# Mutations in an antibody Fv designed against a YqcC-like protein

The target is a YqcC-like domain-containing protein from Gammaproteobacteria.

Target sequence: MEKVEYQIADLLLAIETEMRRLALWGEQPPEPERLESLVPFCHDTLEFHQWLQWVFLPQMKRLLENGQTLPTECDIYPLAEYSFNQQPTDAAQLLTLILNFDRLISRNN

Starting Fv, with VH and VL each numbered sequentially: VH: EVQLQQSGPELVKPGASVKMSCKASGYTSIFYYMHWVKQKPGQGLEWIGYIDPDNGKTKYNEKFKGKATLTSDKSSSTAYMELSSLASEDSAVYYCARATVGAFLDYWGQGTLVTVSA VL: NIMMTQSPSSLAVSAGEKVTMSCKSSQSVFLSPNNLNLLAWYQQKPGQSPKLLIYWASKRYSGVPDRFTGSGSGTDFTLTISSVQAEDLAVYYCHQMTAPQTFGGGTKLEIK

This is the structural model for those sequences.
């Protein structure tokens, strides 16, 4: 890999692809009110997979597309693990992708 | 390493304003909000509000609306809090603290002591 | 606003003893859709900033010794220290992270 940005972009695509495979990708956006929660990161209004689809992935894609500074630390895996372990869905591959994303971002000082 | 470095102590007169800073290093601010917390000497903790330093959006504890103003400078990774119309009850240590995606405060600044001279 | 009531306000124990302290909220801090208790515990040693111990009521933060255990759900929460060490001298605060956020009044732990 010449740049970490290409690796990040590949992981974002893989995360979306896996979410679609697991039927965790919604066709319609959440109500606008749900995106304007008083609780940080919309924990009271969005399920974790909705936050991934409608908040996290668009923001990361925007950073890459605009050439903006990438984060130097990311730790979304604990919430992902907690959220999916409460569900019957076998999200092992998705969790692996999210863990790899956290590690890639955090190694990129 | 993640660090939150706050500005030094302030001694101010009643009725004045003070603006303190919280410089973040060791991370980029995406997905991390900056919270501010008040602690009077020998007393507990009181939440003031937060700012999303990426877009400048703020939320305030209603008690502190009109008293506290939160701002940020994205280019310097610095968050600011201004306290206006200072009175003796505003004498406290003021902390900045980083909120994670998981909704908890994992790193705290060292605190800024504000003393309002009676 | 959600009031957070901690008890006892203070206690003193000998090193090696088990300590239990309570945090009660006036309203549930359990949030769906994510099934999270947005409840954290912080330790503040004399002259220091608070440090995170427990998040989501029961998850131990990185580097926190396993003698610290958080439990409870909804409105009733407990922090337990299974074998108190001298360095555990601190005030312990619970914190709910809903909007608006509030802290408990603290429990001061002293070591005899």
């Amino acid at each position: 890999m010449e740049k970490v940005e290409y690796q990040i972009a590949d992981l974002l695509l893989a995360i979306e692809t896996e979410m679609r495979r697991l039927a965790l990708w919604g066709e319609q956006p959440p109500e606008p009110e749900r995106l304007e929660s008083l609780v940080p990161f919309c924990h009271d209004t969005l399920e974790f997979h909705q936050w991934l689809q409608w908040v996290f992935l668009p923001q990361m894609k925007r950073l890459l597309e605009n050439g903006q500074t990438l984060p130097t630390e990311c730790d979304i895996y604990p919430l992902a693990e907690y959220s999916f372990n409460q569900q019957p869905t076998d999200a092992a591959q998705l969790l692996t992708l999210i863990l790899n994303f956290d590690r890639l971002i955090s190694r990129n000082n | 390493e993640v660090q939150l470095q706050q500005s030094g102590p302030e001694l101010v007169k009643p009725g004045a304003s003070v603006k303190m800073s919280c410089k973040a290093s060791g991370y980029t601010s995406i997905f991390y909000y900056m919270h501010w917390v008040k602690q009077k000497p020998g007393q507990g903790l009181e939440w003031i509000g937060y700012i999303d330093p990426d877009n400048g959006k703020t939320k305030y504890n209603e008690k502190f609306k009109g008293k506290a103003t939160l701002t940020s400078d994205k280019s310097s990774s610095t968050a600011y809090m201004e306290l206006s119309s200072l009175a003796s009850e505003d004498s406290a240590v003021y902390y900045c603290a980083r909120a994670t995606v998981g909704a908890f405060l994992d790193y705290w600044g060292q605190g800024t002591l504000v003393t309002v001279s009676a | 606003n959600i009031m957070m009531t901690q008890s006892p306000s203070s206690l003193a124990v000998s090193a090696g003893e088990k300590v239990t302290m309570s945090c009660k909220s006036s309203q549930s801090v359990f949030l769906s859709p994510n099934n999270l208790n947005l409840l954290a515990w912080y330790q503040q040693k004399p002259g220091q900033s608070p440090k995170l111990l427990i998040y989501w009521a029961s998850k131990r933060y990185s580097g926190v010794p396993d003698r610290f255990t958080g439990s409870g759900s909804g409105t009733d929460f407990t922090l337990t220290i299974s074998s108190v060490q001298a360095e555990d001298l601190a005030v312990y605060y619970c914190h709910q992270m809903t909007a608006p956020q509030t802290f408990g009044g603290g429990t001061k732990l002293e070591i005899k």

All structures and effects described here are computed rather than measured, and each effect comes from comparing predicted interfaces.

## 1. VL L36E

The mutation L36E in CDR-L1 is predicted to destabilize the complex severely. In the starting design, the leucine rests against L79 and Y82 on a target helix, whereas the mutant cannot be placed reliably on the target. Glutamate probably pays heavily for bringing a charge against this largely nonpolar surface. The starting design is retained.

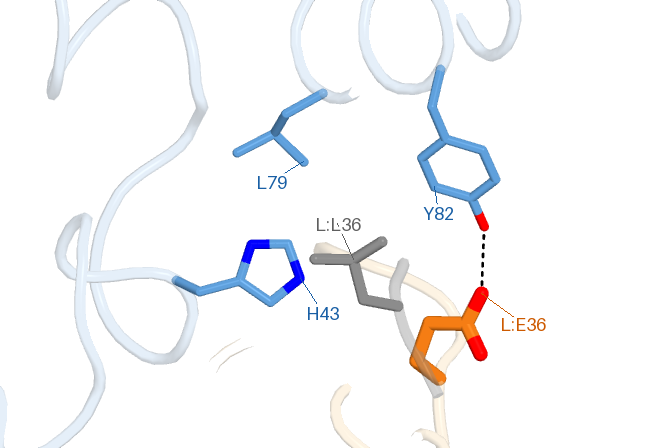
VL L36E beside target H43, L79 and Y82, with the old side chain gray, the new one orange and target residues blue. In every panel, a dashed line is a polar contact in that particular model; the discussion ignores those that don't recur across predictions.

## 2. VH F31V

With F31V in CDR-H1, the modelled interaction stays about as strong as in the starting design. Phenylalanine lies against target W51, F56, Q59 and M60. Valine keeps W51 and F56 and meets F41, but gives up Q59 and M60. Meanwhile, VH I30 picks up M60, and VH T28 gains backbone hydrogen bonds with target T72 and E73. These adjustments may compensate for the smaller side chain. The mutation is not kept.

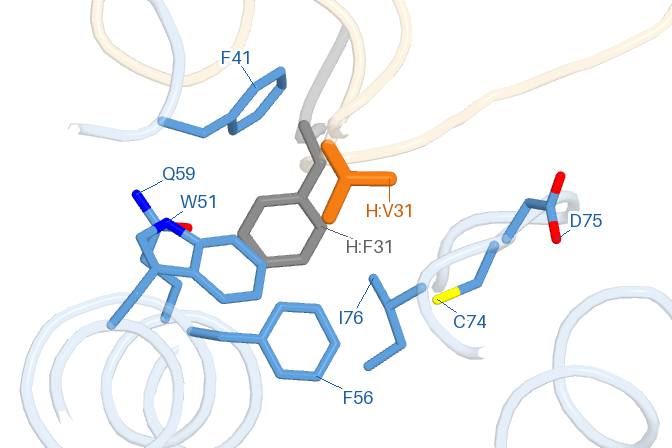
VH F31V among target F41, W51, F56, Q59 and I76.

## 3. VL N34Y

N34Y, in CDR-L1, is expected to reduce affinity. The asparagine hydrogen-bonds to the backbone of target H43, L46 and F48 and lies against E47, while its own backbone bonds to Q86. No dependable binding geometry emerges with tyrosine. A compact amide can both donate and accept hydrogen bonds close to a backbone, an arrangement that a bulky ring is unlikely to reproduce. N34 stays.

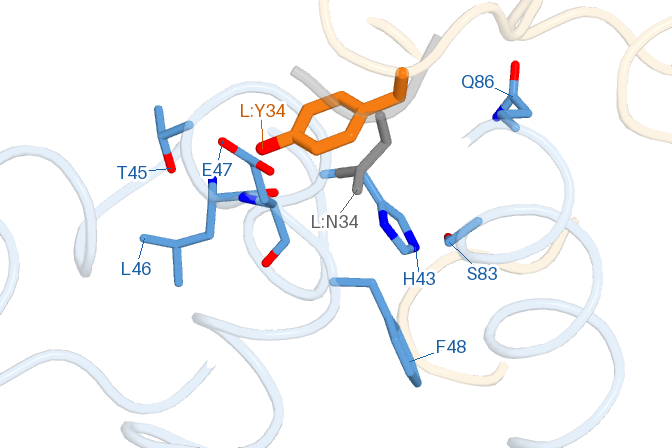
VL N34Y laid onto the earlier design's pose, near target H43, L46, E47, F48 and Q86.

## 4. VL L31Y

The modelled interaction gets weaker with L31Y, also in CDR-L1. Leucine sits against D44 in a target loop, and replacing it leaves the position of the Fv uncertain. Tyrosine may be too large for the space beside this loop, although the contacts do not establish a cause. The starting design remains the best design so far.

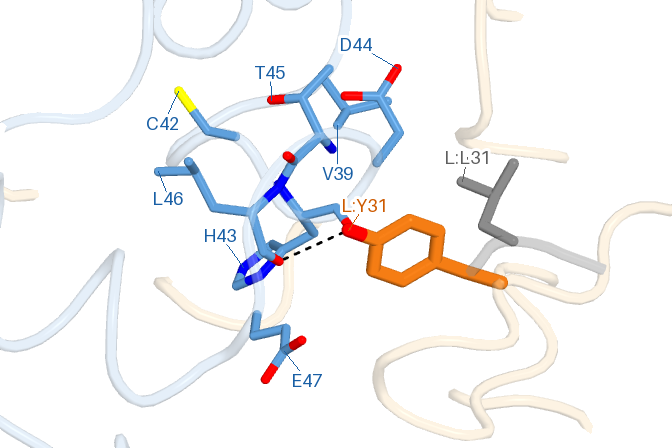
VL L31Y alongside the target segment from C42 to E47.

## 5. VH F31Y and VL N34P

Together, VH F31Y and VL N34P are expected to hurt considerably. The mutant has no trustworthy docked structure. Tyrosine adds a hydroxyl to the ring that lay among target W51, F56, Q59 and M60. Proline removes the amide that bonded to the backbone of target H43, L46 and F48, and it also constrains CDR-L1. Either could be responsible, and both are discarded.

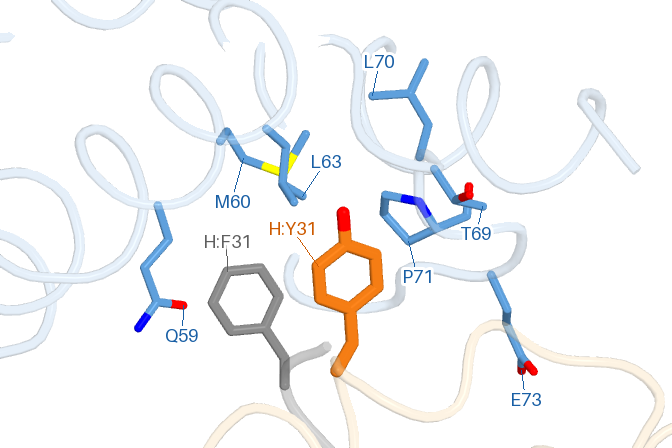
VH F31Y laid onto the earlier design's pose, near target Q59, M60, L63 and P71.

## 6. VH Y50V

Y50V in CDR-H2 is predicted to destabilize the complex. The tyrosine ring rests on target P40, and its hydroxyl bonds to the backbone of target L38. With valine, the model settles on no convincing orientation. The short, nonpolar side chain cannot make that bond and probably falls short of the proline as well, so Y50 is retained.

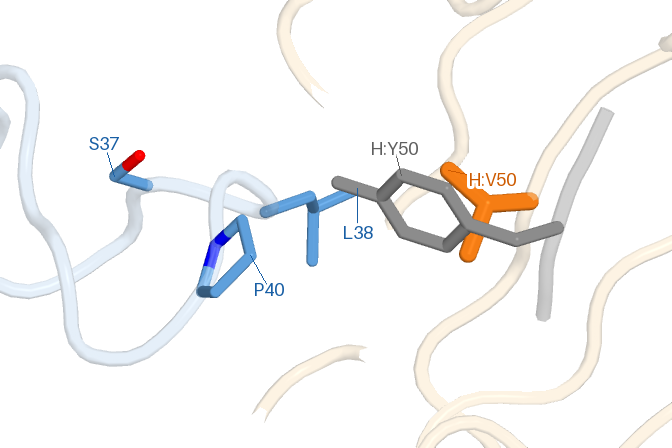
VH Y50V facing target S37, L38 and P40.

## 7. VH T100D and VL P33T

The pairing of T100D in CDR-H3 with P33T in CDR-L1 is expected to enhance affinity. VL P33 lay along target D44, T45, L46 and E47. Threonine keeps these contacts except T45 and adds a hydrogen bond to the D44 backbone. VL L31 also gains contact with target H43, while VH F31 loses Q59.

VH T100 only grazed target F41. Aspartate does the same and also approaches target D75, a meeting of like charges that offers no obvious benefit. Removing proline may let CDR-L1 fit better, but neither mutation is tested alone, so the credit cannot be divided. Both are carried forward in the best design so far.

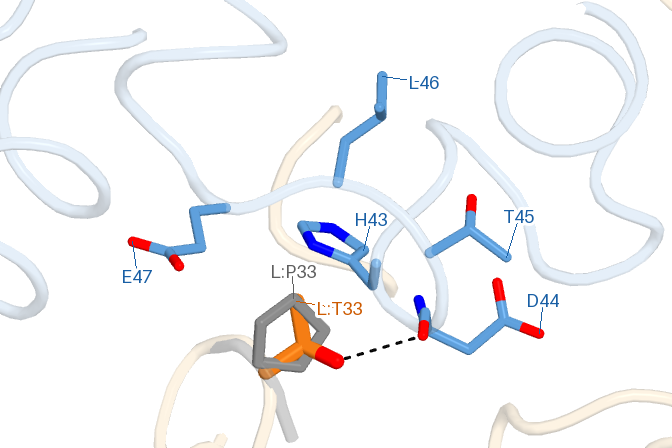
VL P33T beside the target loop from H43 to E47.

## 8. VH T28Y and VH R98Y

The modelled interaction gets much weaker when T28Y in CDR-H1 accompanies R98Y in CDR-H3. T28 sits against target P71, and R98 forms a salt bridge with target E73. The double mutant lacks a well-defined binding mode. One tyrosine may crowd the target loop and the other removes the charge pairing, but their shares of the loss are unknown. Neither is adopted.

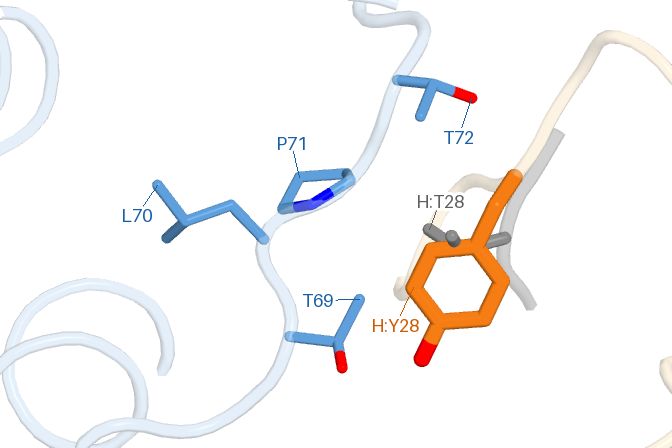
VH T28Y next to target T69, L70, P71 and T72.

## 9. VH T28N

On its own, VH T28N is expected to reduce affinity sharply. Threonine's contact with target P71 gives way to a complex that cannot be modelled with confidence. Asparagine is also small and polar, but it lacks threonine's methyl group and branching near the backbone. Shape therefore seems to matter here, which is also compatible with mutant 8. T28 is kept.

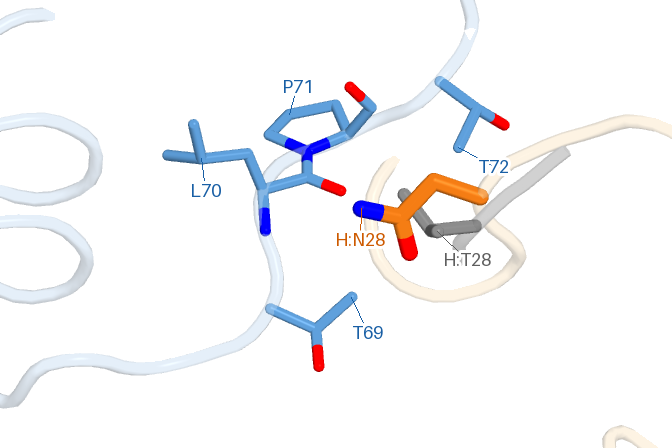
VH T28N laid onto the earlier design's pose, near target T69, L70, P71 and T72.

## 10. VH Y33Q

Y33Q in CDR-H1 is predicted to stabilize the complex substantially. Glutamine lies against target P40 and F41, just as tyrosine did, so its own contacts do not explain the gain. The differences appear next door: VH F31 now reaches target C74, and VH Y32 both touches and hydrogen-bonds to target E73. A slimmer, more flexible side chain may allow CDR-H1 to settle closer to these residues. This mutant becomes the best design so far.

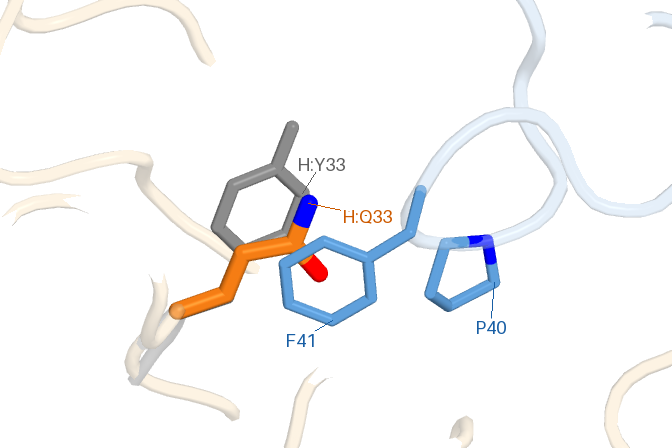
VH Y33Q against target P40 and F41.

## 11. VL T33V

VL T33V is expected to make little difference to affinity. Valine has nearly the shape of threonine and preserves the contacts with target D44, L46 and E47, but it cannot form the hydrogen bond to the D44 backbone. That bond thus appears dispensable and is unlikely to explain the gain in mutant 7. Threonine stays in place.

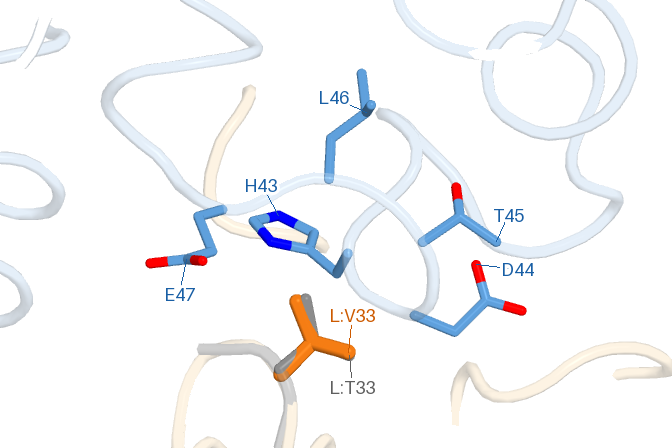
VL T33V beside target D44, L46 and E47.

## 12. VH Q33Y and VH A103G

Combining Q33Y in CDR-H1 with A103G in CDR-H3 is expected to hurt greatly. Q33 lay against target P40 and F41, and A103 brushed P40 and H43. After the mutations, no reliable placement is found. Restoring tyrosine undoes the large gain of mutant 10 and plausibly accounts for much of the loss. Glycine might also loosen CDR-H3, but its effect is not isolated. Both mutations are dropped.

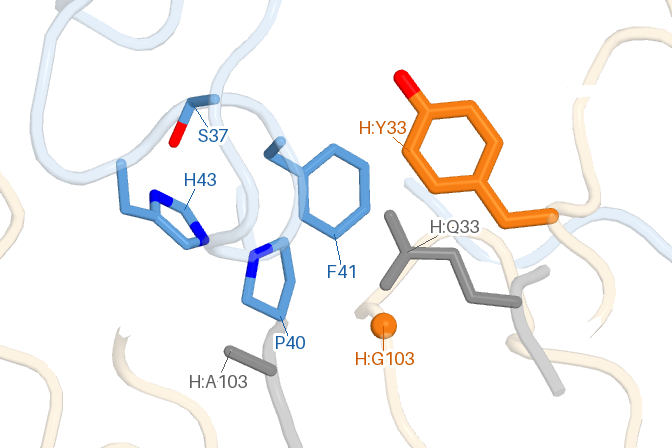
VH Q33Y and A103G near target S37, P40, F41 and H43.

## 13. VH S29G

With S29G in CDR-H1, the modelled interaction gets stronger. Serine hydrogen-bonded to the backbone of target E73, whereas glycine makes only glancing contact with P71 and E73. However, VH I30 now forms a backbone-to-backbone hydrogen bond with E73 and touches target C74, and VH F31 regains Q59. Farther away, VH Y50 loses a bond to the target S37 backbone, and VL N34 loses one to H43.

Glycine's small size and conformational freedom probably let the two backbones meet, outweighing these losses. S29G joins the best design so far.

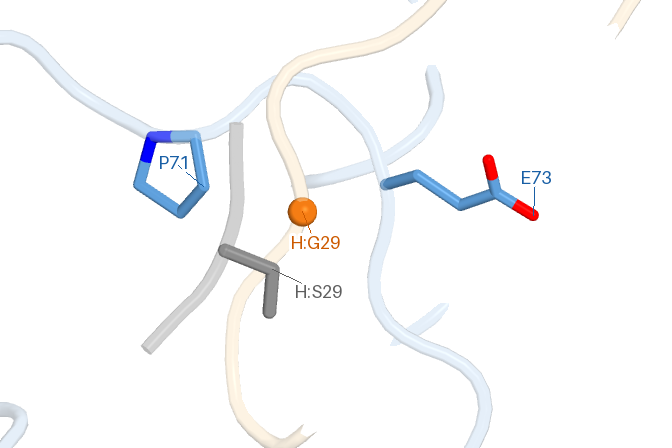
VH S29G near target P71 and E73.

## 14. VH A99V

A99V in CDR-H3 is expected to hurt. Alanine and valine both make only marginal contact with target F41, but in the mutant VH I30 loses its backbone bond with target E73 and its contact with C74. The added bulk may shift CDR-H1 indirectly, undoing the fit gained in mutant 13. Alanine is retained.

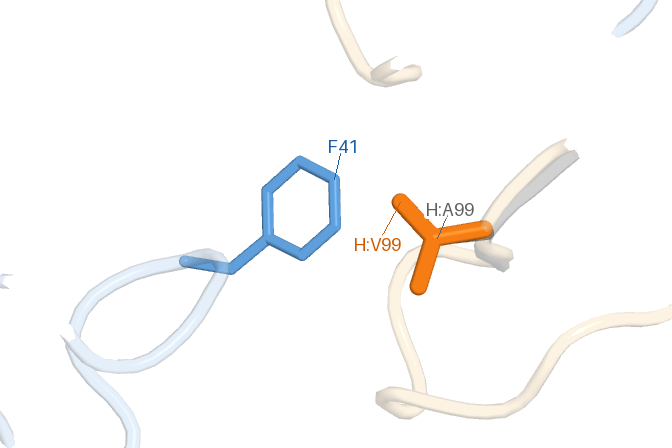
VH A99V near target F41.

## 15. VH A99V and VL T33V

VH A99V together with VL T33V is predicted to destabilize the complex. This time VH V99 makes fuller contact with target P40 and F41, yet VH I30 again parts from E73 and C74, and VH F31 also loses C74. VL V33 keeps its contacts with target D44, L46 and E47, without the hydrogen bond. Mutants 11 and 14 point to A99V as the likely cause, its extra packing failing to offset the losses in CDR-H1. Neither mutation is kept.

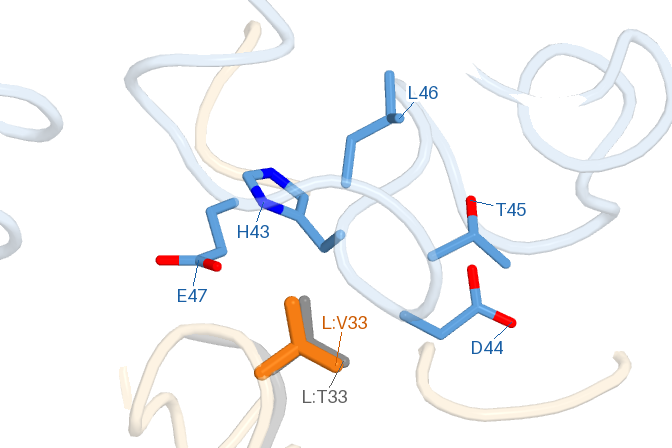
VL T33V along the target loop from H43 to E47.

## 16. VH Q33N and VL P100G

A large reduction in affinity is expected from Q33N in CDR-H1 combined with P100G in CDR-L3. Asparagine, one methylene shorter than glutamine, still touches target F41 but no longer reaches P40. Glycine loses the proline's slight contact with target L38 and may make CDR-L3 less rigid. VH I30 again loses target E73 and C74, and VH F31 loses C74. The effects of the mutations cannot be separated, and the best design so far is unchanged.

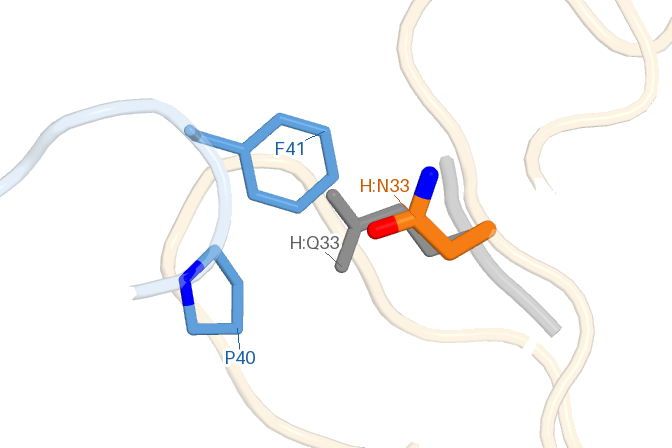
VH Q33N facing target P40 and F41.

## 17. VH L105I and VL T33V

L105I in CDR-H3, paired with T33V in CDR-L1, is expected neither to help nor to hurt appreciably. Neither leucine nor isoleucine at VH 105 touches the target consistently. VL V33 once more preserves the packing against target D44, L46 and E47 while losing the hydrogen bond. VH F31 gains contact with target I76, to no evident advantage. These conservative mutations are not carried forward.

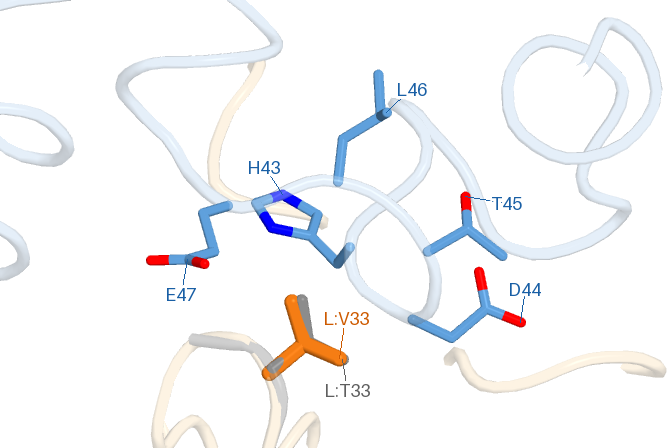
VL T33V against target D44, L46 and E47.

## The final design and what the target favors

The best design overall is mutant 13, which carries VH S29G, Y33Q and T100D together with VL P33T. Its interface is modelled with confidence, and its predicted interaction is much stronger than that of the starting design.

Final sequence: VH: EVQLQQSGPELVKPGASVKMSCKASGYTGIFYQMHWVKQKPGQGLEWIGYIDPDNGKTKYNEKFKGKATLTSDKSSSTAYMELSSLASEDSAVYYCARADVGAFLDYWGQGTLVTVSA VL: NIMMTQSPSSLAVSAGEKVTMSCKSSQSVFLSTNNLNLLAWYQQKPGQSPKLLIYWASKRYSGVPDRFTGSGSGTDFTLTISSVQAEDLAVYYCHQMTAPQTFGGGTKLEIK

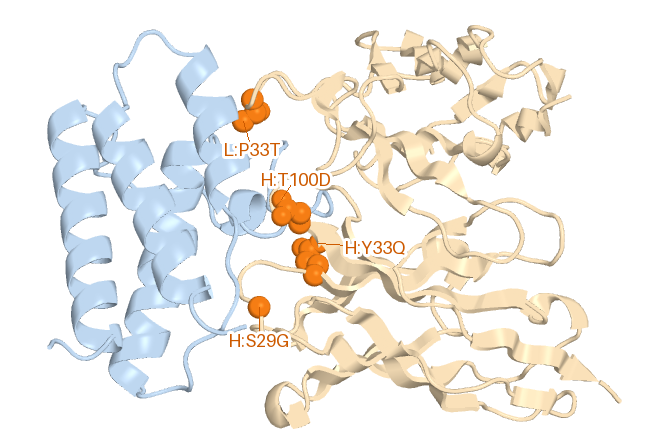
The final complex, with the target pale blue, the Fv pale orange and side chains that differ from the start shown as orange spheres.

The predictions favor a close fit of CDR-H1 along target P71 to C74. This calls for threonine at VH 28 and glycine at VH 29, with the I30 backbone bonded to target E73. VH Y32 and R98 also engage E73, although neither is tested alone. VH 31 suits a hydrophobic side chain against target W51 and F56, with phenylalanine and valine performing similarly. VH V101 adds nonpolar contact with target F41, W51, I76 and L79, but is never mutated.

Around target P40 and F41, the models prefer glutamine to tyrosine at VH 33, tyrosine to valine at VH 50, and alanine to valine at VH 99. In CDR-L1, they favor leucine at VL 31, threonine or valine at VL 33, and asparagine at VL 34 to bond with the backbone of target H43, L46 and F48. VL L36 and W56 supply nonpolar contact around target Y82.

The changes to avoid, by these predictions, are glutamate at VL 36, tyrosine at VL 31 or 34, asparagine at VH 28, and extra bulk that draws CDR-H1 away from target E73 and C74.